# Side-chain replacements in an antibody Fv against ribosomal protein S13

The target is 30S ribosomal protein S13 from Burkholderiales.

Target sequence: MSMAATTKVVSDRELEIAFLGTNFGGADHRKLIEIGVLKKAAGHHCGHTLTRIMIGLKLIGTRGNVLKRGRELLGAAYHELMLNGG

Starting Fv, with heavy (H:) and light (L:) chains each numbered sequentially: VH: EVQLVESGGGLVKPGGSLRLSCAASGFDDDYQYMHWVRQTPEKRLEWVATINIFINATYFPDSVKGRFTISRDNAKNSLYLQMNSLRAEDTAVYYCARSFDDDDDPGFVGLDVWGQGTTVTVSS VL: DIVMTQTPLSLSVTPGQPASISCKSSQRLVDTKDNNMLNWYLQKPGQSPQLLIYYASKRFSGVPDRFSGSGSGTDFTLKISRVEAEDVGVYYCMQVLRAPLTFGGGTKVEIK

Folding the sequences together gives this model.
Amino acid sequence: MSMAATTKVVSDRELEIAFLGTNFGGADHRKLIEIGVLKKAAGHHCGHTLTRIMIGLKLIGTRGNVLKRGRELLGAAYHELMLNGG
Amino acid sequence: EVQLVESGGGLVKPGGSLRLSCAASGFDDDYQYMHWVRQTPEKRLEWVATINIFINATYFPDSVKGRFTISRDNAKNSLYLQMNSLRAEDTAVYYCARSFDDDDDPGFVGLDVWGQGTTVTVSS
Amino acid sequence: DIVMTQTPLSLSVTPGQPASISCKSSQRLVDTKDNNMLNWYLQKPGQSPQLLIYYASKRFSGVPDRFSGSGSGTDFTLKISRVEAEDVGVYYCMQVLRAPLTFGGGTKVEIK
């Protein structure tokens, strides 16, 4: 059993609830929000439903701006990548 | 002051249909999740539906999946629970409820507002 | 599904005396942020349930401090330090870790 570094920012339970009843059933929900917030930070578009999920998780604002929680998530995800790459 | 009022309960025959309403008032438009919970004659509490208001995603336990659906009327700030193919075991008091989240945990934490309930009786 | 088991089924308490209610879950209720996702509700006669405790031990707004919750993992306890007449009703625990959300069978508290 392994935990991604971002579980301390957004728990597995938060993800399960946020994606409950959506079309993302087989997808890696954690990867989706990690990539989604990164896309928003870089000024790229995300799908409508994923964007609203990230708003509900308070990772981004209603204008697509990355919020404090979103920045923490990016920090944890980037730190994990540096450790694995380096 | 947040209030929830259920209506639409009544007597219905097995195999019949009924639509319950949940009218919400006093909300400040920042809630994310609404739920339906029922209480059986034996006083057991059972969760029967959740809707994520932000994305209109709904979820139901296996006991009612395929028979119950949720719809919304945002103009009236109301939720509707459509119950089809009703069975005797669906007899219960039906509550709608709101959940809240914590400052640092925007998930569902608990059911902080409950309506007064509406009674559904499924009997021959 | 996570099964929630409450004991006792009923409890008769002399006014002013303490009461204790147990709730056990079939699976651990701890999330990855170390929160125990367990609620306690009170349903007074003729009323809908009302939230008392969340995160296993945190009192909801307006709940008197004679109510306290404790426990972690799979074993949880609600204590009332001095039972009052207004505390009569049925107490339910509820896990909110994962769907399907499930309740305990209830504990009826009466004054003798």

All structures here are modeled, and their effects on binding are estimates that no experiment has tested.

## Design 1: L:Leu97Phe

The replacement is L:Leu97Phe in CDR-L3, and the predicted hold on the target is tighter than that of the starting design. Leucine and phenylalanine both rest against target Arg13. The flat aromatic ring may cover the arginine better, possibly with a cation–π contribution. L:Phe97 is carried forward.

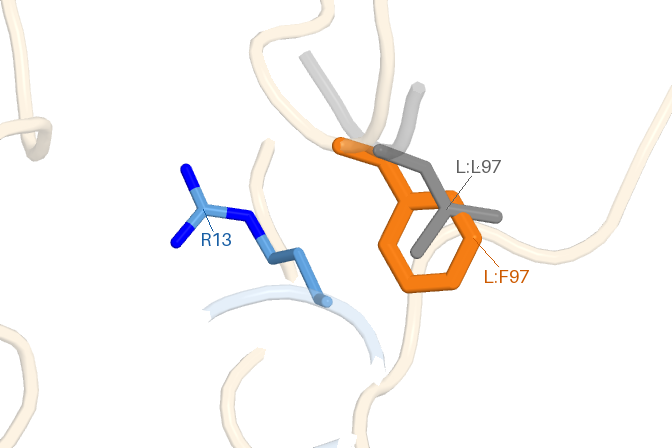
L:Leu97Phe beside target Arg13, with the old side chain in gray, the new one in orange and the target in blue. Each close-up shows one of several predicted models, with close polar atoms joined by dashes; only those that persist from model to model count as bonds in the text.

## Design 2: H:Ala57Gln

The H:Ala57Gln mutant is expected to bind far less avidly than the best design so far. In CDR-H2, alanine lies against target Gly21, whereas the glutamine variant has no reliable placement on the target. A close approach to glycine probably leaves little room for a long side chain. H:Ala57 stays.

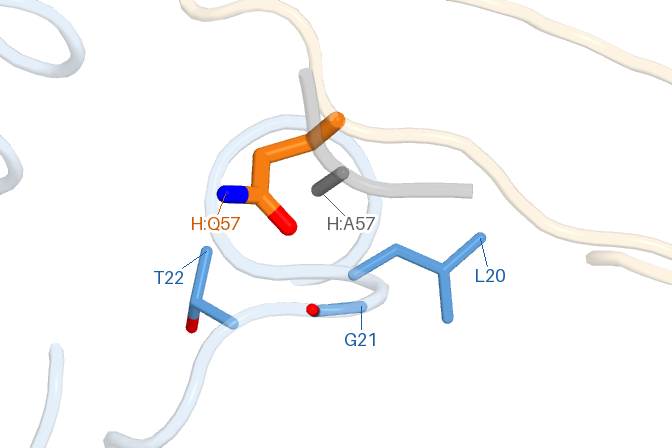
H:Ala57Gln with target Leu20, Gly21 and Thr22.

## Design 3: L:Arg98Ser

Flagging L:Arg98Ser in CDR-L3: predicted to be much looser than the best design so far. Arginine forms a salt bridge with target Glu16, and with serine the binding geometry becomes uncertain. Serine is short and neutral, so losing the charge pair is a plausible cause. L:Arg98 is retained.

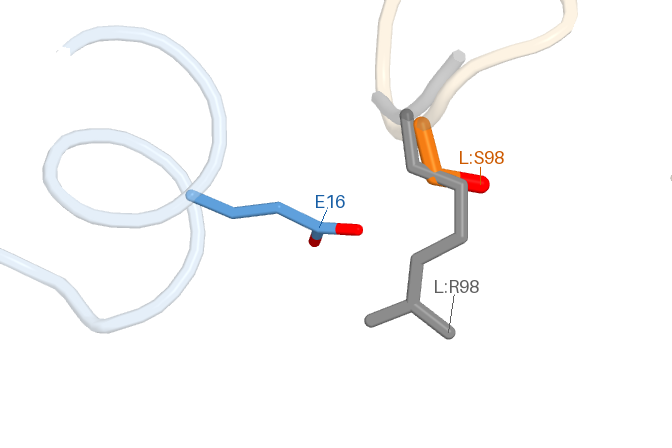
L:Arg98Ser laid onto the earlier design's pose, with target Glu16.

## Design 4: H:Asp104Ser and L:Thr32Tyr

With H:Asp104Ser and L:Thr32Tyr, the Fv is predicted to rank far below the best design so far as a binder. H:Asp104 in CDR-H3 only grazes target Glu14 and Arg69. L:Thr32 in CDR-L1 contacts target Met3, hydrogen-bonds to the backbone of target Thr7, and bonds through its own backbone to target Lys8.

The variant yields no dependable complex. Tyrosine may be too bulky here, but the two effects cannot be separated. Neither replacement is kept.

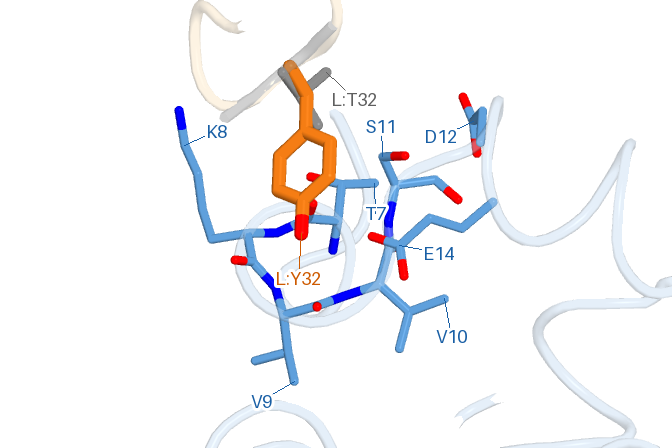
L:Thr32Tyr superposed on the earlier pose, with target Thr7 through Asp12 and Glu14.

## Design 5: H:Asn52Gln

Carrying H:Asn52Gln in CDR-H2, the binder forms a modeled interaction much weaker than that of the best design so far. Asparagine just brushes target Ala18, and the glutamine variant cannot be positioned with confidence. So light a contact does not explain so large a loss. H:Asn52 stays.

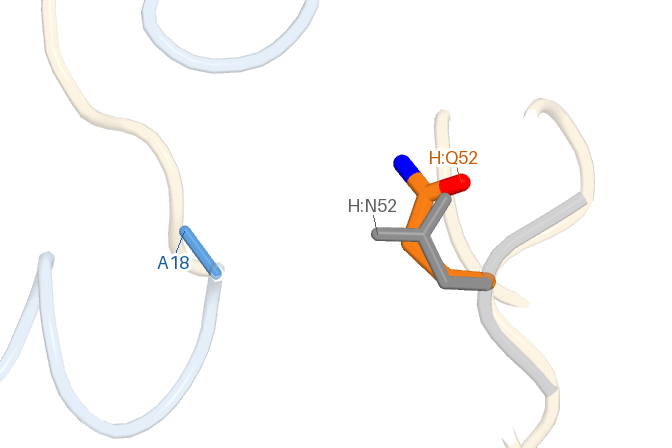
H:Asn52Gln overlaid on the earlier pose, near target Ala18.

## Design 6: L:Thr32Ile

The replacement is L:Thr32Ile, and the computed hold is far looser than that of the best design so far. Threonine meets target Met3, Thr7 and Lys8, while isoleucine leaves the complex poorly defined. Both side chains are β-branched, but isoleucine is larger and lacks the hydroxyl, which suggests that the site prefers something small and polar. The replacement is dropped.

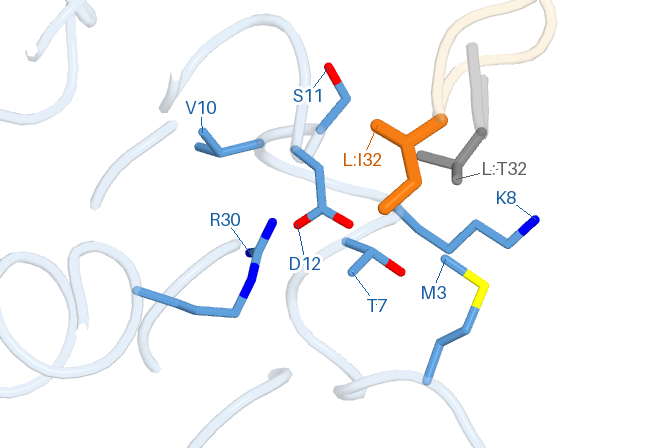
L:Thr32Ile laid onto the earlier pose, among target residues including Met3, Thr7, Lys8 and Asp12.

## Design 7: L:Phe97Ser

The L:Phe97Ser mutant is predicted to bind far less avidly than the best design so far. Phenylalanine leans on target Arg13, and no convincing bound arrangement emerges with serine. The order of phenylalanine, then leucine, then serine suggests that this position needs a broad surface against the arginine. L:Phe97 remains.

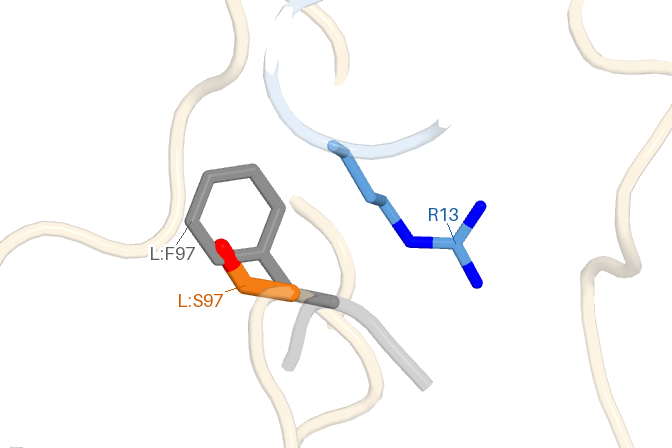
L:Phe97Ser next to target Arg13.

## Design 8: H:Ile55Tyr

Flagging H:Ile55Tyr in CDR-H2: computed to be much looser than the best design so far. Isoleucine nestles against Thr49, Arg52 and Ile53 on a target helix, whereas the tyrosine variant has no trustworthy placement. This patch probably accommodates a compact aliphatic group more easily than a long aromatic one. H:Ile55 stays.

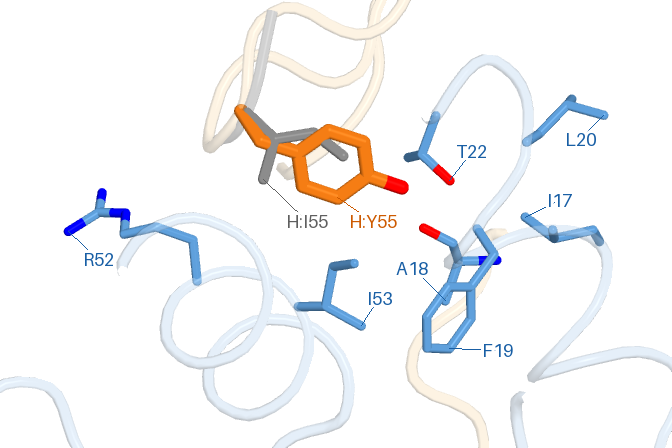
H:Ile55Tyr superposed on the earlier pose, with target Ile17 through Leu20, Thr22, Arg52 and Ile53.

## Design 9: H:Gln32Glu and L:Met37Ile

With H:Gln32Glu and L:Met37Ile, predicted binding falls far below that of the best design so far. H:Gln32 in CDR-H1 touches target Gly56 and hydrogen-bonds to its backbone, while L:Met37 in CDR-L1 lies against target Arg13.

The new complex is too uncertain to assign contacts. Glutamate lacks the amide's hydrogen-bond donor, and isoleucine has less reach than methionine, so either could be responsible. Both are discarded.

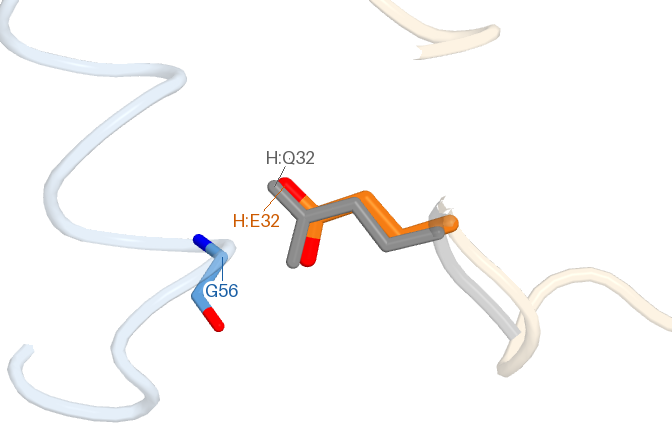
H:Gln32Glu overlaid on the earlier pose, beside target Gly56.

## Design 10: L:Thr32Tyr and L:Val96Ser

Carrying L:Thr32Tyr and L:Val96Ser, the binder is expected to interact much more weakly than the best design so far. L:Thr32 engages target Met3, Thr7 and Lys8, and the backbone of L:Val96 in CDR-L3 hydrogen-bonds to target Arg13. The variant has no well-defined binding mode.

Tyrosine is shared with design 4, which makes it a suspect, but it is not tested alone. Neither replacement is carried forward.

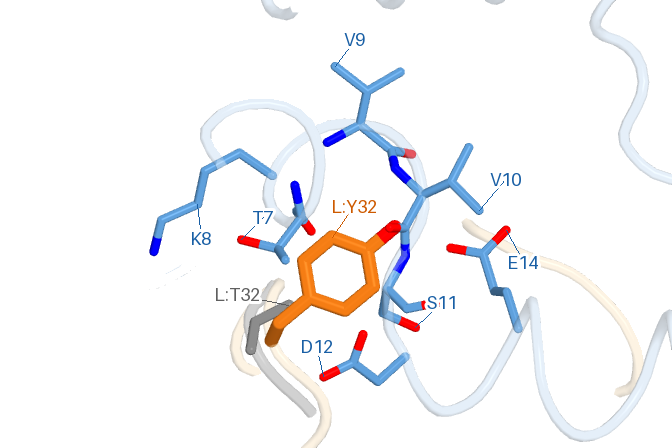
L:Thr32Tyr from this pair laid onto the earlier pose, with target Thr7 through Asp12 and Glu14.

## Design 11: H:Asp105Gly

The replacement is H:Asp105Gly in CDR-H3, and the predicted hold is far looser than that of the best design so far. Aspartate has mixed surroundings: it forms a salt bridge with target Arg13 but presses against the like-charged target Glu14. With glycine, the model settles on no clear complex. Removing the side chain altogether may cost contact and make the loop too flexible. Glycine is not kept.

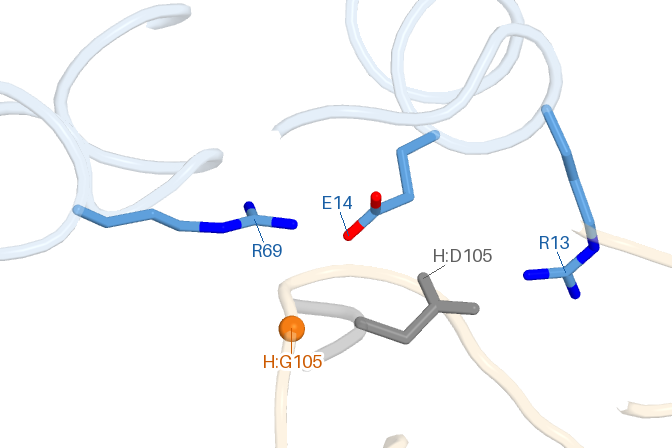
H:Asp105Gly with target Arg13, Glu14 and Arg69.

## Design 12: H:Asp105Met and H:Phe108Thr

The mutant with H:Asp105Met and H:Phe108Thr is expected to bind far less avidly than the best design so far. H:Asp105 meets target Arg13 and Glu14. H:Phe108, also in CDR-H3, covers target Ile17 and hydrogen-bonds through its backbone to target Arg13.

The variant cannot be placed reliably. Methionine may suit the charged surroundings poorly, or threonine may offer too little hydrophobic surface. Both replacements are dropped.

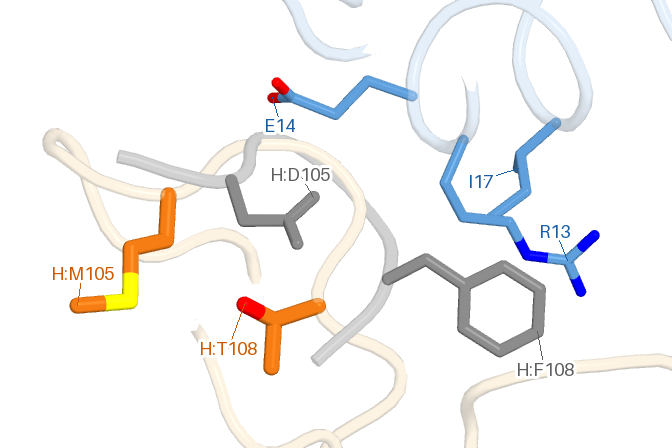
H:Asp105Met and H:Phe108Thr with target Arg13, Glu14 and Ile17.

## Design 13: L:Asp31Asn

Flagging L:Asp31Asn in CDR-L1: modeled as much looser than the best design so far. Aspartate sits against target Ser11, and the asparagine variant's position is unresolved. That contact alone does not explain the loss. Since the shape hardly changes, the negative charge may matter, perhaps because target Arg13 is nearby. L:Asp31 stays.

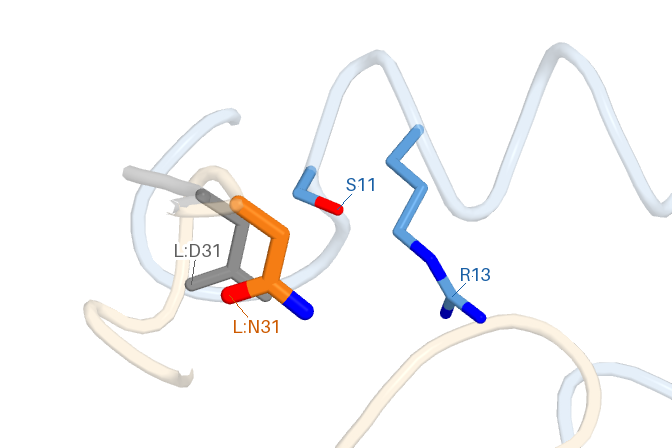
L:Asp31Asn superposed on the earlier pose, with target Ser11 and Arg13.

## Design 14: H:Phe54Leu and L:Thr32Asp

With H:Phe54Leu and L:Thr32Asp, the Fv is predicted to rank above the best design so far as a binder. In CDR-H2, H:Phe54 contacts target Ile55 and Gly56 and bonds through its backbone to target Arg52. Leucine only skims target Arg52 and Gly56.

L:Asp32 keeps threonine's backbone hydrogen bond to target Lys8 but gives up the contact with target Met3 and the bond to target Thr7. It instead rests on target Thr7 and Ser11 and hydrogen-bonds to the backbone of target Asp12, despite their like charges. Nearby, L:Asp31 gains contact with target Arg13, and L:Lys33 loses contact with target Lys8.

A short polar side chain plausibly suits this stretch of target backbone, although neither replacement can take the credit alone. Both are carried forward.

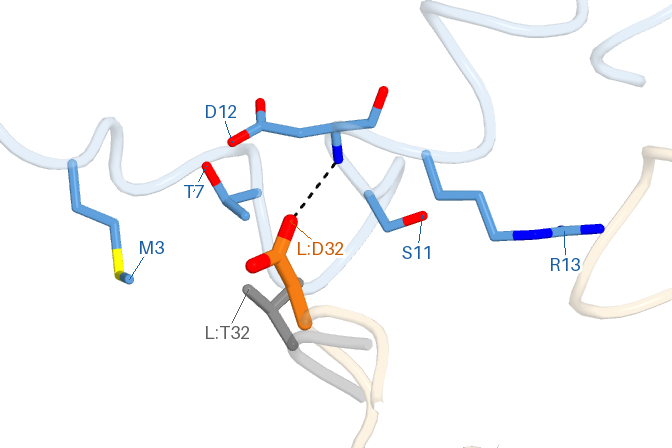
L:Thr32Asp with target Met3, Thr7, Ser11, Asp12 and Arg13.

## Design 15: H:Asp105Asn

Carrying H:Asp105Asn, the binder forms a computed interaction stronger than that of the best design so far. In design 14, the aspartate no longer shows a salt bridge to target Arg13 but still abuts target Glu14. Asparagine touches both only lightly, and L:Lys33 gains contact with target Ser11. The neutral amide probably relieves repulsion while, unlike glycine, preserving the side chain's size. H:Asn105 is carried forward.

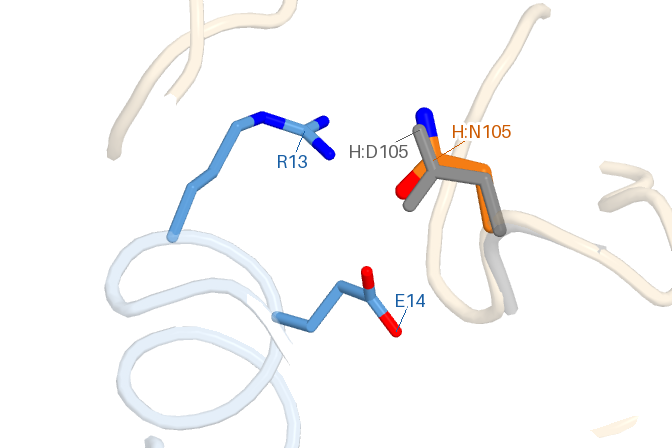
H:Asp105Asn beside target Arg13 and Glu14.

## Design 16: H:Gln32Ser and H:Asn105Gln

The replacements are H:Gln32Ser and H:Asn105Gln, and the predicted hold is looser than that of the best design so far. H:Ser32 loses glutamine's hydrogen bond and packing at target Gly56 and finds no lasting partner. H:Gln105 engages more than asparagine does, hydrogen-bonding to target Arg13 and lying against target Glu14. The loss at target Gly56 may outweigh those gains, but neither replacement is isolated. Both are discarded.

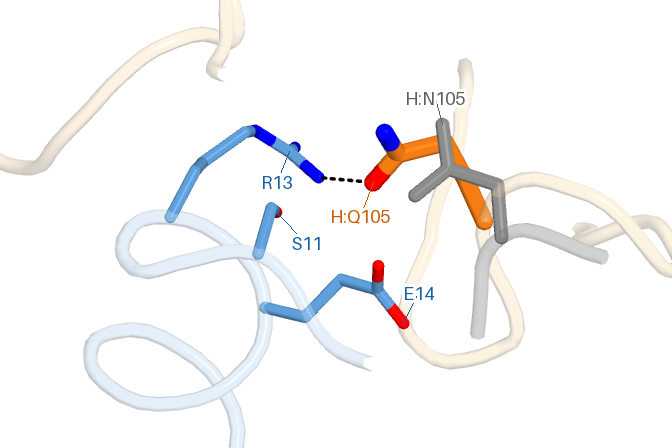
H:Asn105Gln with target Ser11, Arg13 and Glu14.

## Design 17: H:Ile55Phe

The H:Ile55Phe mutant is expected to bind less avidly than the best design so far. Phenylalanine keeps isoleucine's contacts with target Thr49, Arg52 and Ile53 and adds target Thr22, while H:Phe108 reaches target Leu20. These added contacts do not account for the decline. Together with the tyrosine result, it suggests that an aromatic ring fits this patch awkwardly. H:Ile55 is retained.

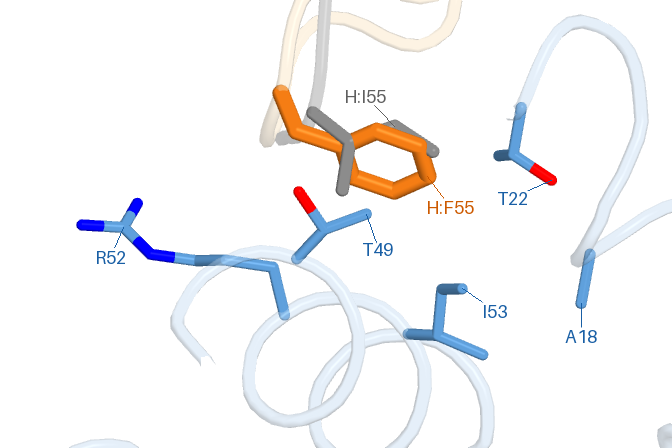
H:Ile55Phe with target Ala18, Thr22, Thr49, Arg52 and Ile53.

## Design 18: L:Met37Trp

Flagging L:Met37Trp: predicted to be tighter than the best design so far. Tryptophan lies against target Arg13 as methionine does, and its broad, electron-rich indole may be a better partner for the arginine. Elsewhere, L:Asp31 shifts from target Arg13 to Ser11, L:Asp32 gains contact with target Met3, and L:Phe97 loses a backbone hydrogen bond to target Arg13. L:Trp37 is kept.

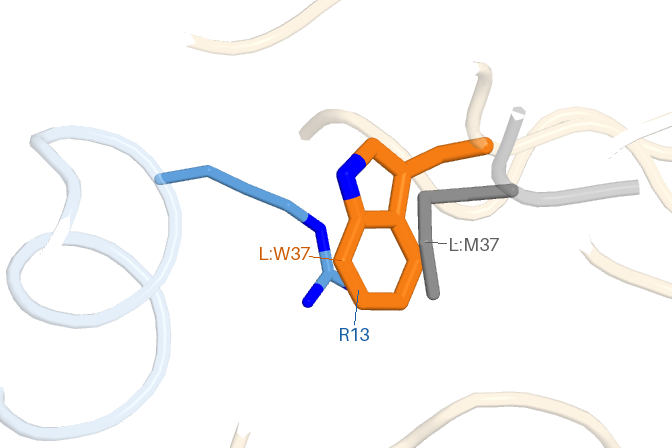
L:Met37Trp beside target Arg13.

## The best design overall

Design 18 is the best overall, with a confidently modeled interface and predicted binding far better than at the start. It carries H:Phe54Leu, H:Asp105Asn, L:Thr32Asp, L:Met37Trp and L:Leu97Phe.

Final sequence: VH: EVQLVESGGGLVKPGGSLRLSCAASGFDDDYQYMHWVRQTPEKRLEWVATINILINATYFPDSVKGRFTISRDNAKNSLYLQMNSLRAEDTAVYYCARSFDDDDNPGFVGLDVWGQGTTVTVSS VL: DIVMTQTPLSLSVTPGQPASISCKSSQRLVDDKDNNWLNWYLQKPGQSPQLLIYYASKRFSGVPDRFSGSGSGTDFTLKISRVEAEDVGVYYCMQVFRAPLTFGGGTKVEIK

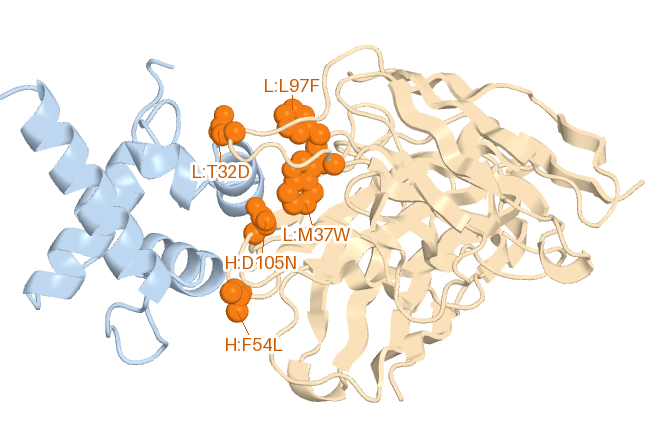
The whole final complex, with the target in pale blue, the binder in pale orange and side chains that differ from the start as orange spheres.

## What this target wants from a binder

The predictions favor aromatic side chains around target Arg13. L:Phe97 and L:Trp37 each improve predicted binding as single replacements, and the backbones of L:Val96 and H:Phe108 hydrogen-bond to the same arginine.

Near the target's acidic residues, the models favor positive L:Arg98 opposite Glu16 and a small neutral amide, H:Asn105, near Glu14, which also pairs with L:Lys33. Along the target's N-terminal stretch, they favor negative L:Asp31 and a short polar residue such as L:Asp32, whose gain comes only in company with H:Leu54.

On the heavy chain, the favored design keeps aliphatic H:Ile55 against target Thr49, Arg52 and Ile53, small H:Ala57 against target Gly21, and the H:Gln32 amide at target Gly56. H:Tyr33 and H:Phe108 cover target Ile17, H:Tyr59 and L:Ala99 meet target Leu20, and H:Pro106 rests on target Leu57, Lys58 and Arg69.

The predictions argue against aromatic rings in place of H:Ile55, glutamine in place of H:Asn52 or H:Ala57, and larger hydrophobic groups in place of L:Asp32. They also disfavor trimming L:Phe97 or L:Arg98 to serine, neutralizing L:Asp31, or putting glycine where H:Asn105 sits. Matching shape and charge appears to count for more here than adding contacts.